# Nanobody variants against an archaeal STAS domain

An arginine projects from a helix of the target, an archaeal STAS domain-containing protein, placing a positive charge beside a patch of leucines and other nonpolar residues. The binder is a nanobody, numbered sequentially along its chain. All structures here are computed, so every effect on binding is a prediction rather than a measurement.

Target: MEIKTIGDVKVAVIVPRFDSRTAEEVETAFTALIEKGTKRLLCDFSMTKYISSAGLRVLLSTAKKLQKSGGPLVLCSLSPNVREVFEIAGLTPLFTIYDSVGRALKDLEWKDNKTECRAKCIISSW

Starting nanobody: QVQLQESGGGLVQPGGSLRLSCAASGDISGLLVMGWYRQSPGKQRELVATIADDGMEFHVYSVKGRFTISRENAKNAWYLQMNSLKPEDTGVYYCHAFNDDIQASWGQGTQVTVSS

Modelled complex:
């Protein structure tokens, strides 16, 4: 699984099939990122054609770990089929979801580019 | 097919408490996510809380600290403890289940009314 760093954002390019065969690899990578202090994780689903219950479990576990450390789990580029799985599961409101990687990064990088002026005024209450 | 039945709704004063129960029957193998939704008059059904089969929980911001979801595996049941109830919590509460086959099931709903 490819992981890029853009500013303070880790961008994980999710595998084509996010199922029981790949879930442990993805979970291990996310856990390592969080343990090293990652606060802002963007999951790019642009290559992802399938997600199973095993993939959803990894996302839920990761979101809860990030909630404890103060950062959201952000998703982008969900195909219609993958988005429908989130909606059927009732999980869509629990994530921040963008239509594209570019839109997600623009919002996150906008905050990052502005944070020197705002960083001392930002209160993390999570 | 999973069948879900809610109970525990009713009329309660502001600040009061209720405990909702959801009993699951039928083909209950492979349940991954169990949850509670609510629908207020004139609004869309909204998520209230979820619990995964490993016990991990999520609550939406508006109920965090007041509502607690829990699961009792031996009875194939999950619960919503609702404390410090407010008039805006009024609505029909539905239990929800999602399984390994990417299928959702819904209960018929139980009315919760918070009024003085």
């Amino acid at each position: 699984m490819e992981i890029k760093t853009i500013g303070d954002v880790k961008v994980a390019v999710i595998v084509p099939r996010f199922d029981s065969r790949t879930a442990e690899e993805v979970e291990t990578a996310f856990t390592a990122l969080i343990e090293k202090g990652t606060k802002r994780l963007l999951c790019d689903f642009s290559m992802t054609k399938y997600i199973s219950s095993a993939g959803l479990r990894v996302l839920l576990s990761t979101a809860k770990k990030l909630q404890k450390s103060g950062g959201p789990l952000v998703l982008c580029s969900l195909s219609p089929n993958v988005r429908e799985v989130f909606e059927i599961a009732g999980l869509t409101p629990l994530f921040t979801i963008y239509d594209s990687v570019g839109r997600a990064l623009k919002d996150l990088e906008w905050k990052d580019n502005k944070t020197e002026c705002r960083a001392k005024c930002i209160i993390s209450s999570w | 097919q999973v069948q879900l039945q809610e109970s525990g709704g009713g009329l309660v004063q502001p600040g009061g408490s209720l405990r909702l129960s959801c009993a699951a029957s039928g083909d209950i193998s492979g349940l991954l996510v169990m949850g509670w939704y609510r629908q207020s008059p004139g609004k869309q059904r909204e998520l209230v809380a979820t619990i995964a089969d490993d016990g991990m929980e999520f609550h939406v911001y508006s109920v965090k600290g007041r509502f607690t979801i829990s699961r009792e595996n031996a009875k194939n049941a999950w619960y919503l403890q609702m404390n410090s109830l407010k008039p805006e919590d009024t609505g029909v509460y539905y239990c929800h289940a999602f399984n390994d086959d990417i299928q959702a099931s819904w209960g018929q709903g139980t009315q919760v009314t918070v009024s003085s």

Each mutant is made from and compared with the template, the best design so far.

## L32->I

The binder's L32, in CDR1, rests against target S53, L56 and R57. Changing it to isoleucine is predicted to be harmless. I32 loses L56 but keeps the others, suggesting that this contact is dispensable.

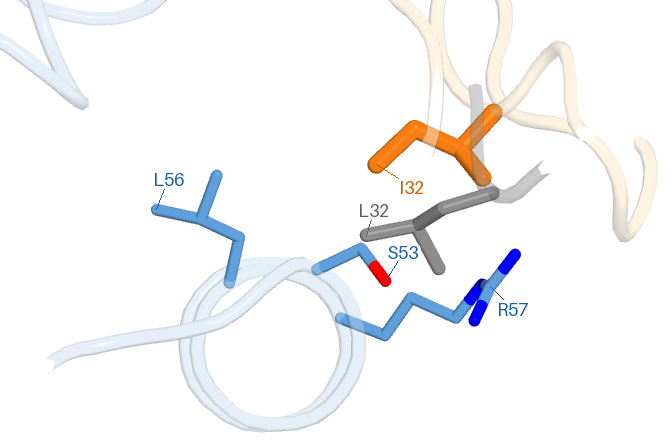
L32->I beside target S53, L56 and R57, with the old side chain gray, the new one orange and target residues blue. Throughout, dashed lines are the polar contacts of just the one model drawn; the description keeps to bonds found in a majority of the models.

## L32->I, D53->I and M56->L

Alongside the same CDR1 change, this mutant replaces binder D53, which forms a salt bridge with target R57, and M56, which lies against target L60 and K64. It ranks level with the template. I32 holds only target S53, while the new I53 and L56 merely graze the target. The contacts do not explain why these losses are tolerated.

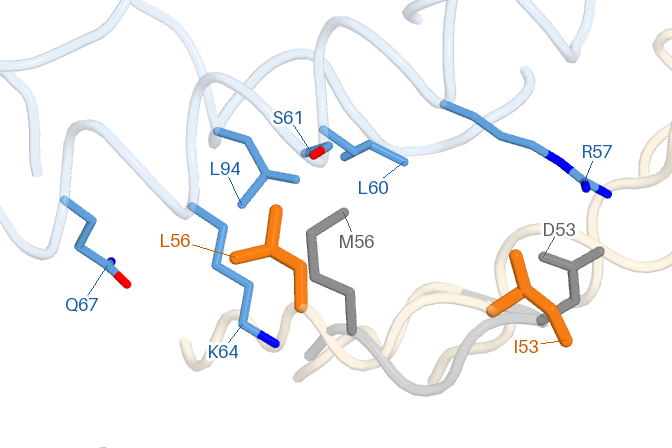
M56->L and D53->I near target R57, L60, K64 and Q67.

## L32->K

Lysine replaces the binder leucine that meets target S53, L56 and R57. The change is expected to hurt. K32 brings its positive charge close to R57, and repulsion is the likely cause. The pose shifts, gaining a salt bridge from binder D54 to R57 but separating binder F98 from target I88.

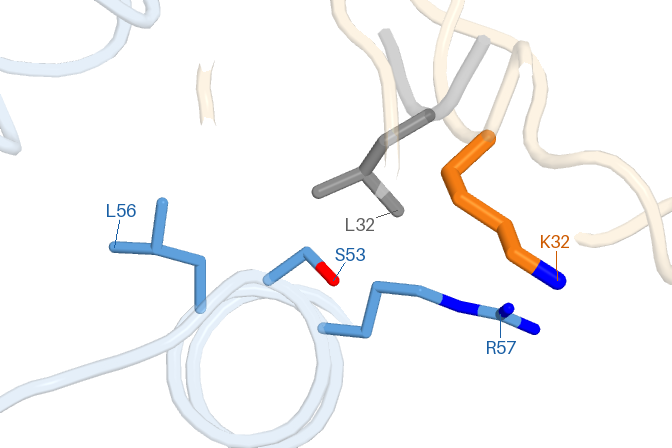
L32->K beside target S53, L56 and R57.

## F98->Q

In CDR3, the binder's F98 sits against target L56, I88 and A89. Glutamine here is predicted to be very harmful, and no reliable complex emerges. A polar amide is probably a poor substitute for an aromatic ring on this nonpolar patch.

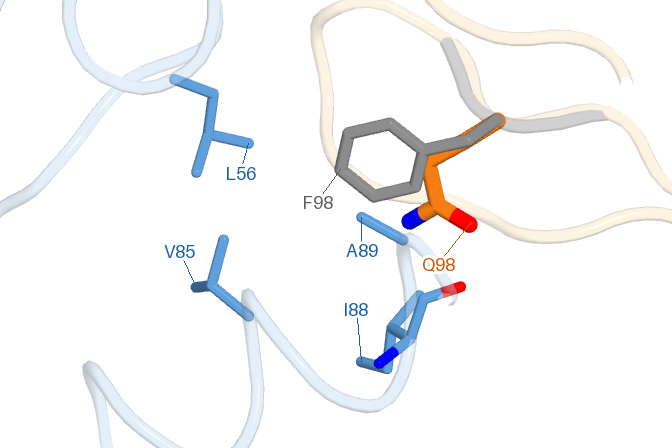
F98->Q laid onto the template's pose, with target L56, V85, I88 and A89.

## F98->Y, D100->Q and A104->I

Besides F98 on its nonpolar patch, this mutant alters binder D100, which hydrogen-bonds to target S53 and pairs with R57, and A104, which brushes target I88. It ranks far lower, with an uncertain binding mode. A buried hydroxyl, the lost charge or added bulk could each contribute.

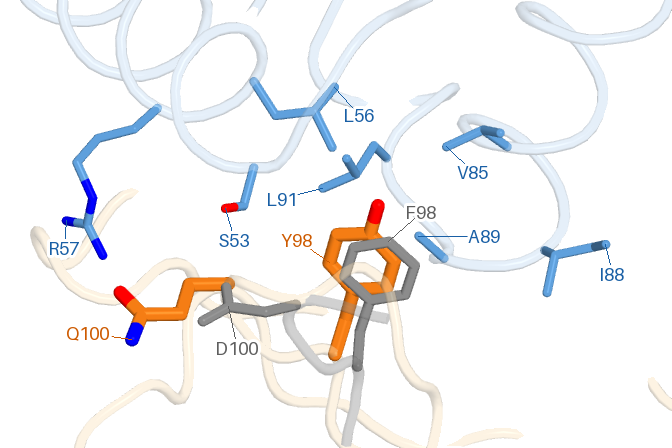
F98->Y and D100->Q near target S53, L56, R57 and I88.

## L31->D, E57->Q and F58->D

Binder L31 grazes target R57, E57 has no stable partner, and F58 covers target L60 and L94. Together the changes are expected to hurt badly, leaving no dependable pose. Placing a carboxylate against leucines is a plausible cause, although F58->D is not tested alone.

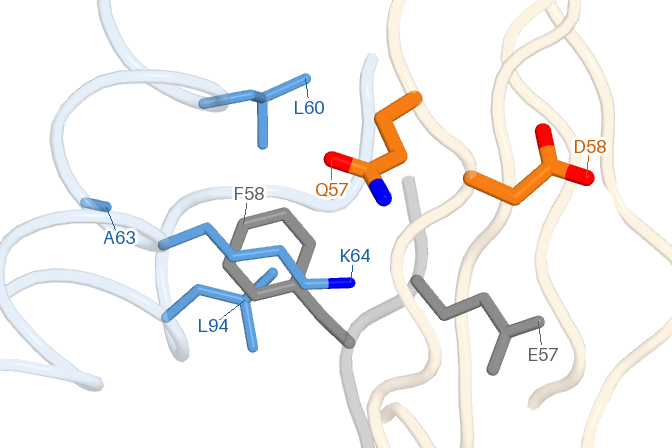
F58->D and E57->Q laid onto the template's pose, with target L60, A63, K64 and L94.

## L31->D, T50->L and E57->W

Binder L31 lightly touches target R57, T50 skims target G90 and L94, and E57 makes no lasting contact. This mutant also ranks far lower and cannot be placed with confidence. Such sparse original contacts offer little explanation; the larger side chains or the shared L31->D may be responsible.

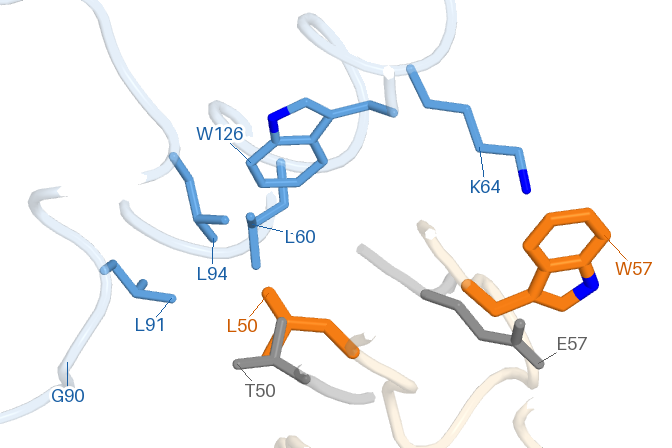
E57->W and T50->L near target L60, K64, G90 and L94.

## M56->F, D100->S and A104->S

Binder M56 contacts target L60 and K64, D100 engages S53 and R57, and A104 just reaches I88. The combination is predicted to be harmless. F56 lies against target K64 and Q67, S100 keeps a backbone hydrogen bond to S53, and S104 bonds to the backbone of I88. These contacts may offset the lost salt bridge and the separation of binder L32 from target L56.

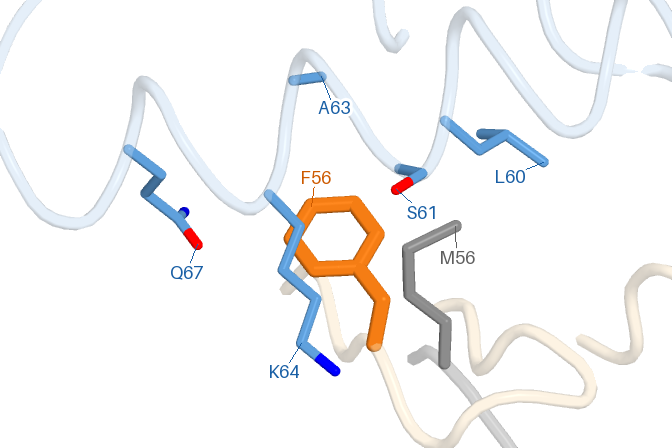
M56->F near target L60, K64 and Q67.

## V33->I, D53->N and H96->I

Binder V33 brushes target A89, and D53 pairs with R57. H96 rests on A89 and hydrogen-bonds to the backbone of target I88. The mutant is predicted to be very harmful and yields no credible pose. It removes both a charge and a hydrogen-bonding side chain, but their effects cannot be separated here.

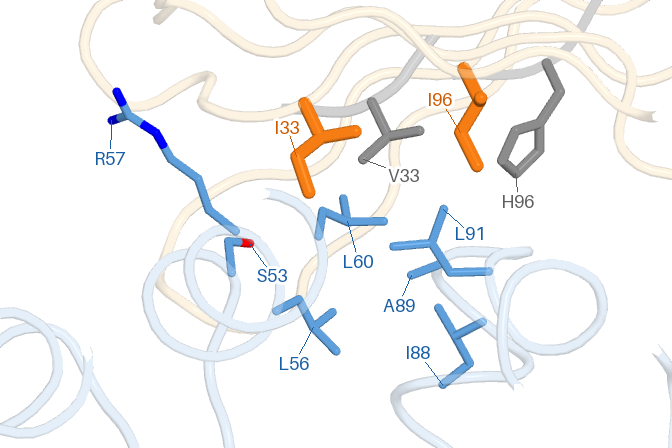
V33->I and H96->I near target L56, I88, A89 and L91.

## L32->S, D53->I and D100->Q

The binder residues replaced here all contact target R57, L32 by packing and the aspartates through salt bridges. The mutant ranks lower. S32 and Q100 only skim target S53, and I53 has no steady partner. Leaving R57 without these neighbors probably outweighs a new contact between binder Y37 and target G90.

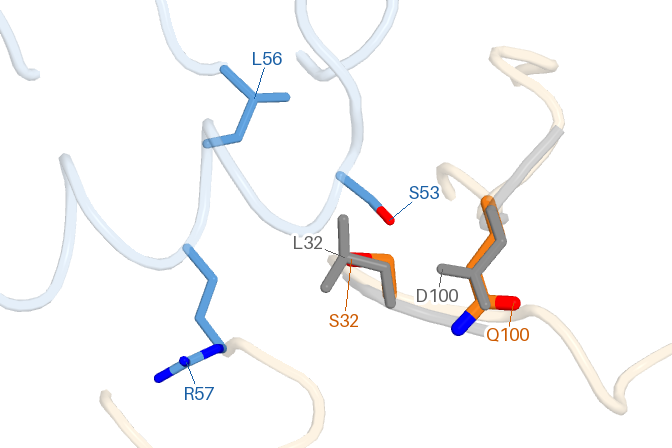
L32->S and D100->Q beside target S53, L56 and R57.

## V33->F

Binder V33 makes only light contact with target A89. Phenylalanine here is expected neither to help nor to hurt. The ring reaches target L56, L60 and L91, but the pose shifts and binder L32 loses L56, so the gain may be largely an exchange of contacts.

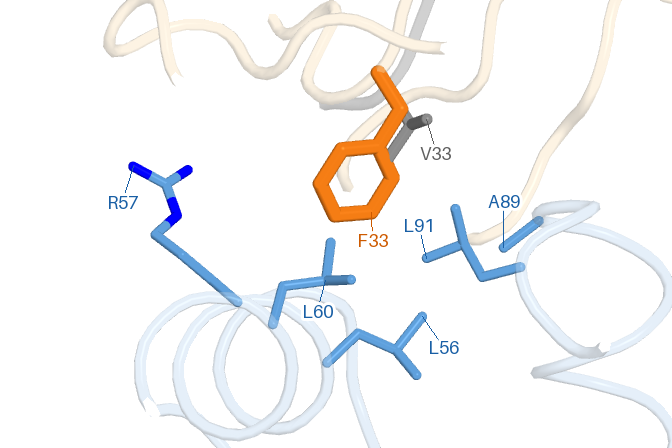
V33->F near target L56, L60, A89 and L91.

## L32->N

Asparagine replaces the similarly sized binder leucine lying against target S53, L56 and R57. The mutant ranks far lower, with no trustworthy pose. Since isoleucine is tolerated, polarity seems a likelier problem than size.

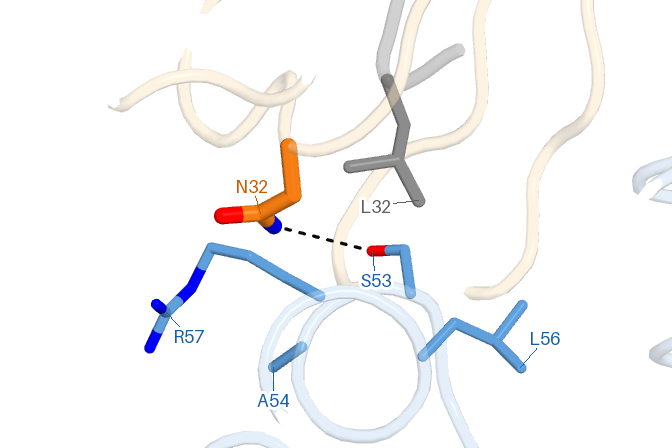
L32->N beside target S53, A54, L56 and R57.

## D53->N

This change neutralizes binder D53, the CDR2 partner of target R57, while preserving its shape. It is expected to hurt. N53 hardly reaches the arginine, suggesting that the charge is useful, even though the earlier mutant combining D53->I with L32->I and M56->L manages without it.

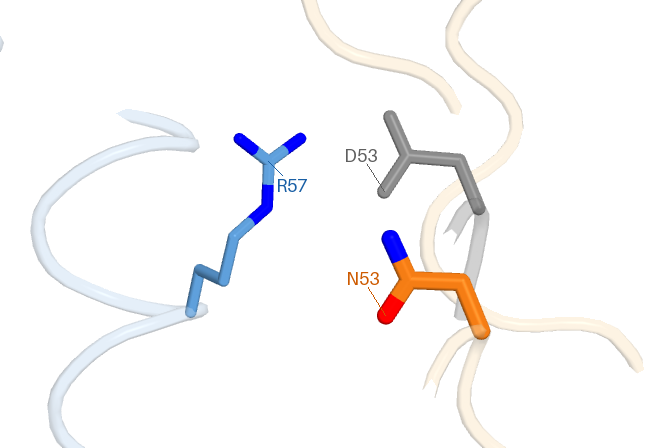
D53->N beside target R57.

## L32->F

An aromatic ring replaces binder L32 against target S53, L56 and R57. The change is predicted to be helpful, and this mutant becomes the template. F32 keeps those contacts and adds target L60, probably because the larger side chain covers more of the nonpolar helix face.

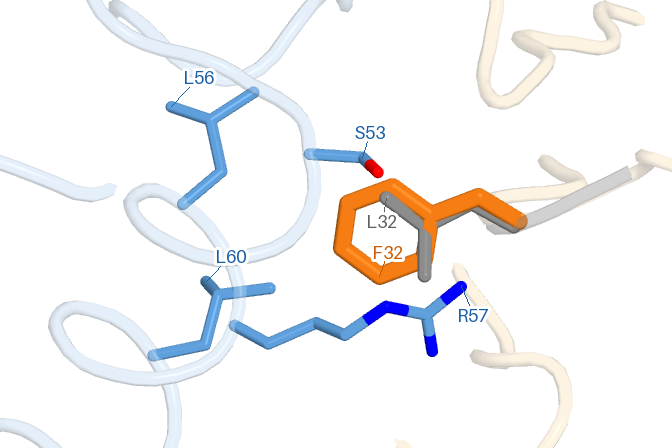
L32->F with the old binder laid onto the new pose, beside target S53, L56, R57 and L60.

## D53->Q

In the new template, binder D53 still forms its salt bridge with target R57. The glutamine mutant ranks lower. Q53 hydrogen-bonds to the arginine, but a neutral amide apparently does not make up for the charge pair.

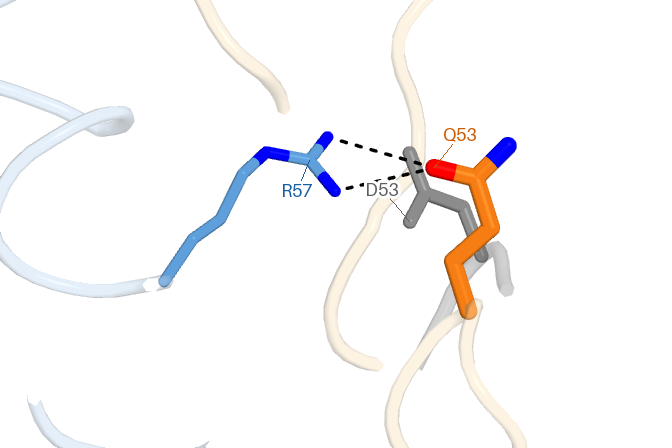
D53->Q beside target R57.

## E57->I

Binder E57 now shares a backbone-to-backbone hydrogen bond with S124, near the target's C terminus. Isoleucine is expected to help and is carried forward with F32. I57 only brushes target I122, I123 and S124, and the hydrogen bond disappears, so the contacts leave the gain unexplained.

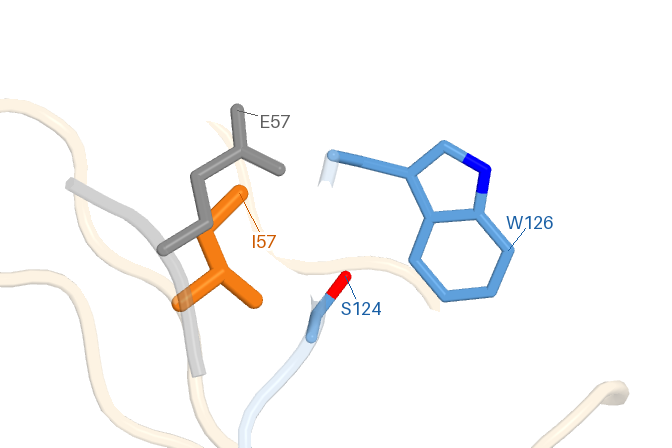
E57->I near target S124 and W126.

## F32->R, G55->V and F98->L

Binder F32 spans target S53, L56, R57 and L60, G55 grazes W126, and F98 occupies the patch at L56, I88 and A89. The combination is predicted to be very harmful, with no convincing complex. A positive charge near R57 and the loss of both rings are plausible causes, though neither is isolated.

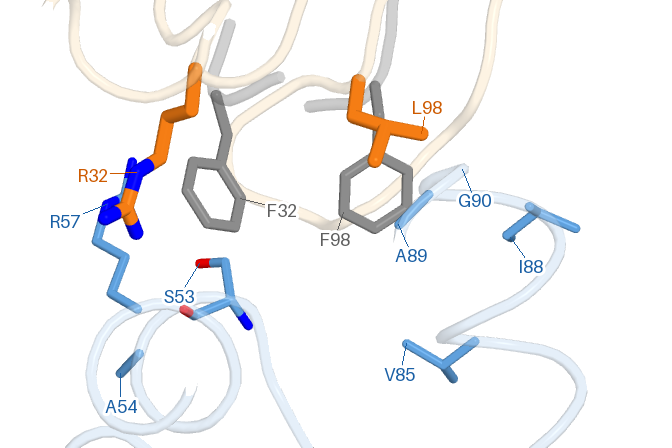
F32->R and F98->L laid onto the template's pose, with target S53, R57, I88 and A89.

## F32->I, V33->A and D54->N

In the template, binder F32 covers target S53, L56, R57 and L60, V33 rests on L91, and D54 lacks a steady partner. This mutant ranks higher and becomes the template. The pose shifts, leaving I32 on S53 alone and A33 still on L91. N54 lies against target L60 and K64, hydrogen-bonding to the backbone of L60 and, through its own backbone, to K64.

Binder A52 picks up target L60 and T50 picks up L94, while F58 leaves both and M56 trades L60 for A63. Smaller CDR1 side chains may let CDR2 settle against the helix, but no single change can be credited.

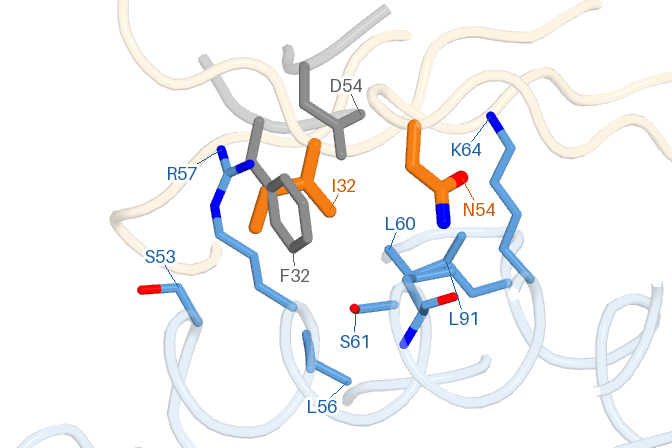
F32->I and D54->N near target S53, R57, L60 and K64.

## Final design

The best design carries L32->I, V33->A, D54->N and E57->I relative to the start. It ranks far higher than the starting nanobody, and its predicted interface is confident.

Final nanobody: QVQLQESGGGLVQPGGSLRLSCAASGDISGLIAMGWYRQSPGKQRELVATIADNGMIFHVYSVKGRFTISRENAKNAWYLQMNSLKPEDTGVYYCHAFNDDIQASWGQGTQVTVSS

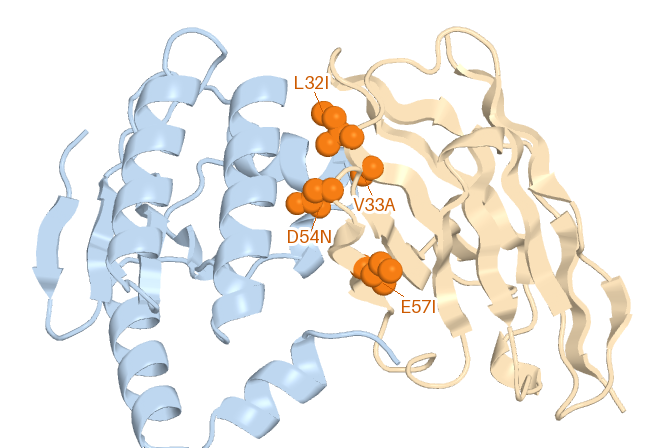
The final complex, with the target pale blue, the binder pale orange and side chains that differ from the start as orange spheres.

## What the predictions favor at this site

The predictions favor a nonpolar core flanked by acidic partners for target R57. Binder F98 covers target L56, I88 and A89, and every mutant replacing it ranks far lower, although only glutamine is tested alone. Nearby, binder H96 bonds to the backbone of I88, and I102 meets target S53 and V85.

Binder D53 and D100 both pair with R57. Aspartate is preferred to either amide at position 53, yet each acid can be lost in some combination without a predicted cost. Position 32 favors a hydrophobic side chain: phenylalanine improves on leucine as a single change, while isoleucine serves alongside A33 and N54.

In the final pose, binder A52, N54 and M56 follow the helix at target L60, A63 and K64, with the asparagine supplying hydrogen bonds. Binder A33, L47, T50 and F58 cover target L91, P93 and L94. Isoleucine is favored over glutamate at binder position 57, for unclear reasons.

The predictions argue against a positive or small polar residue at binder position 32, a polar replacement for F98, and stripping R57 of both acidic partners.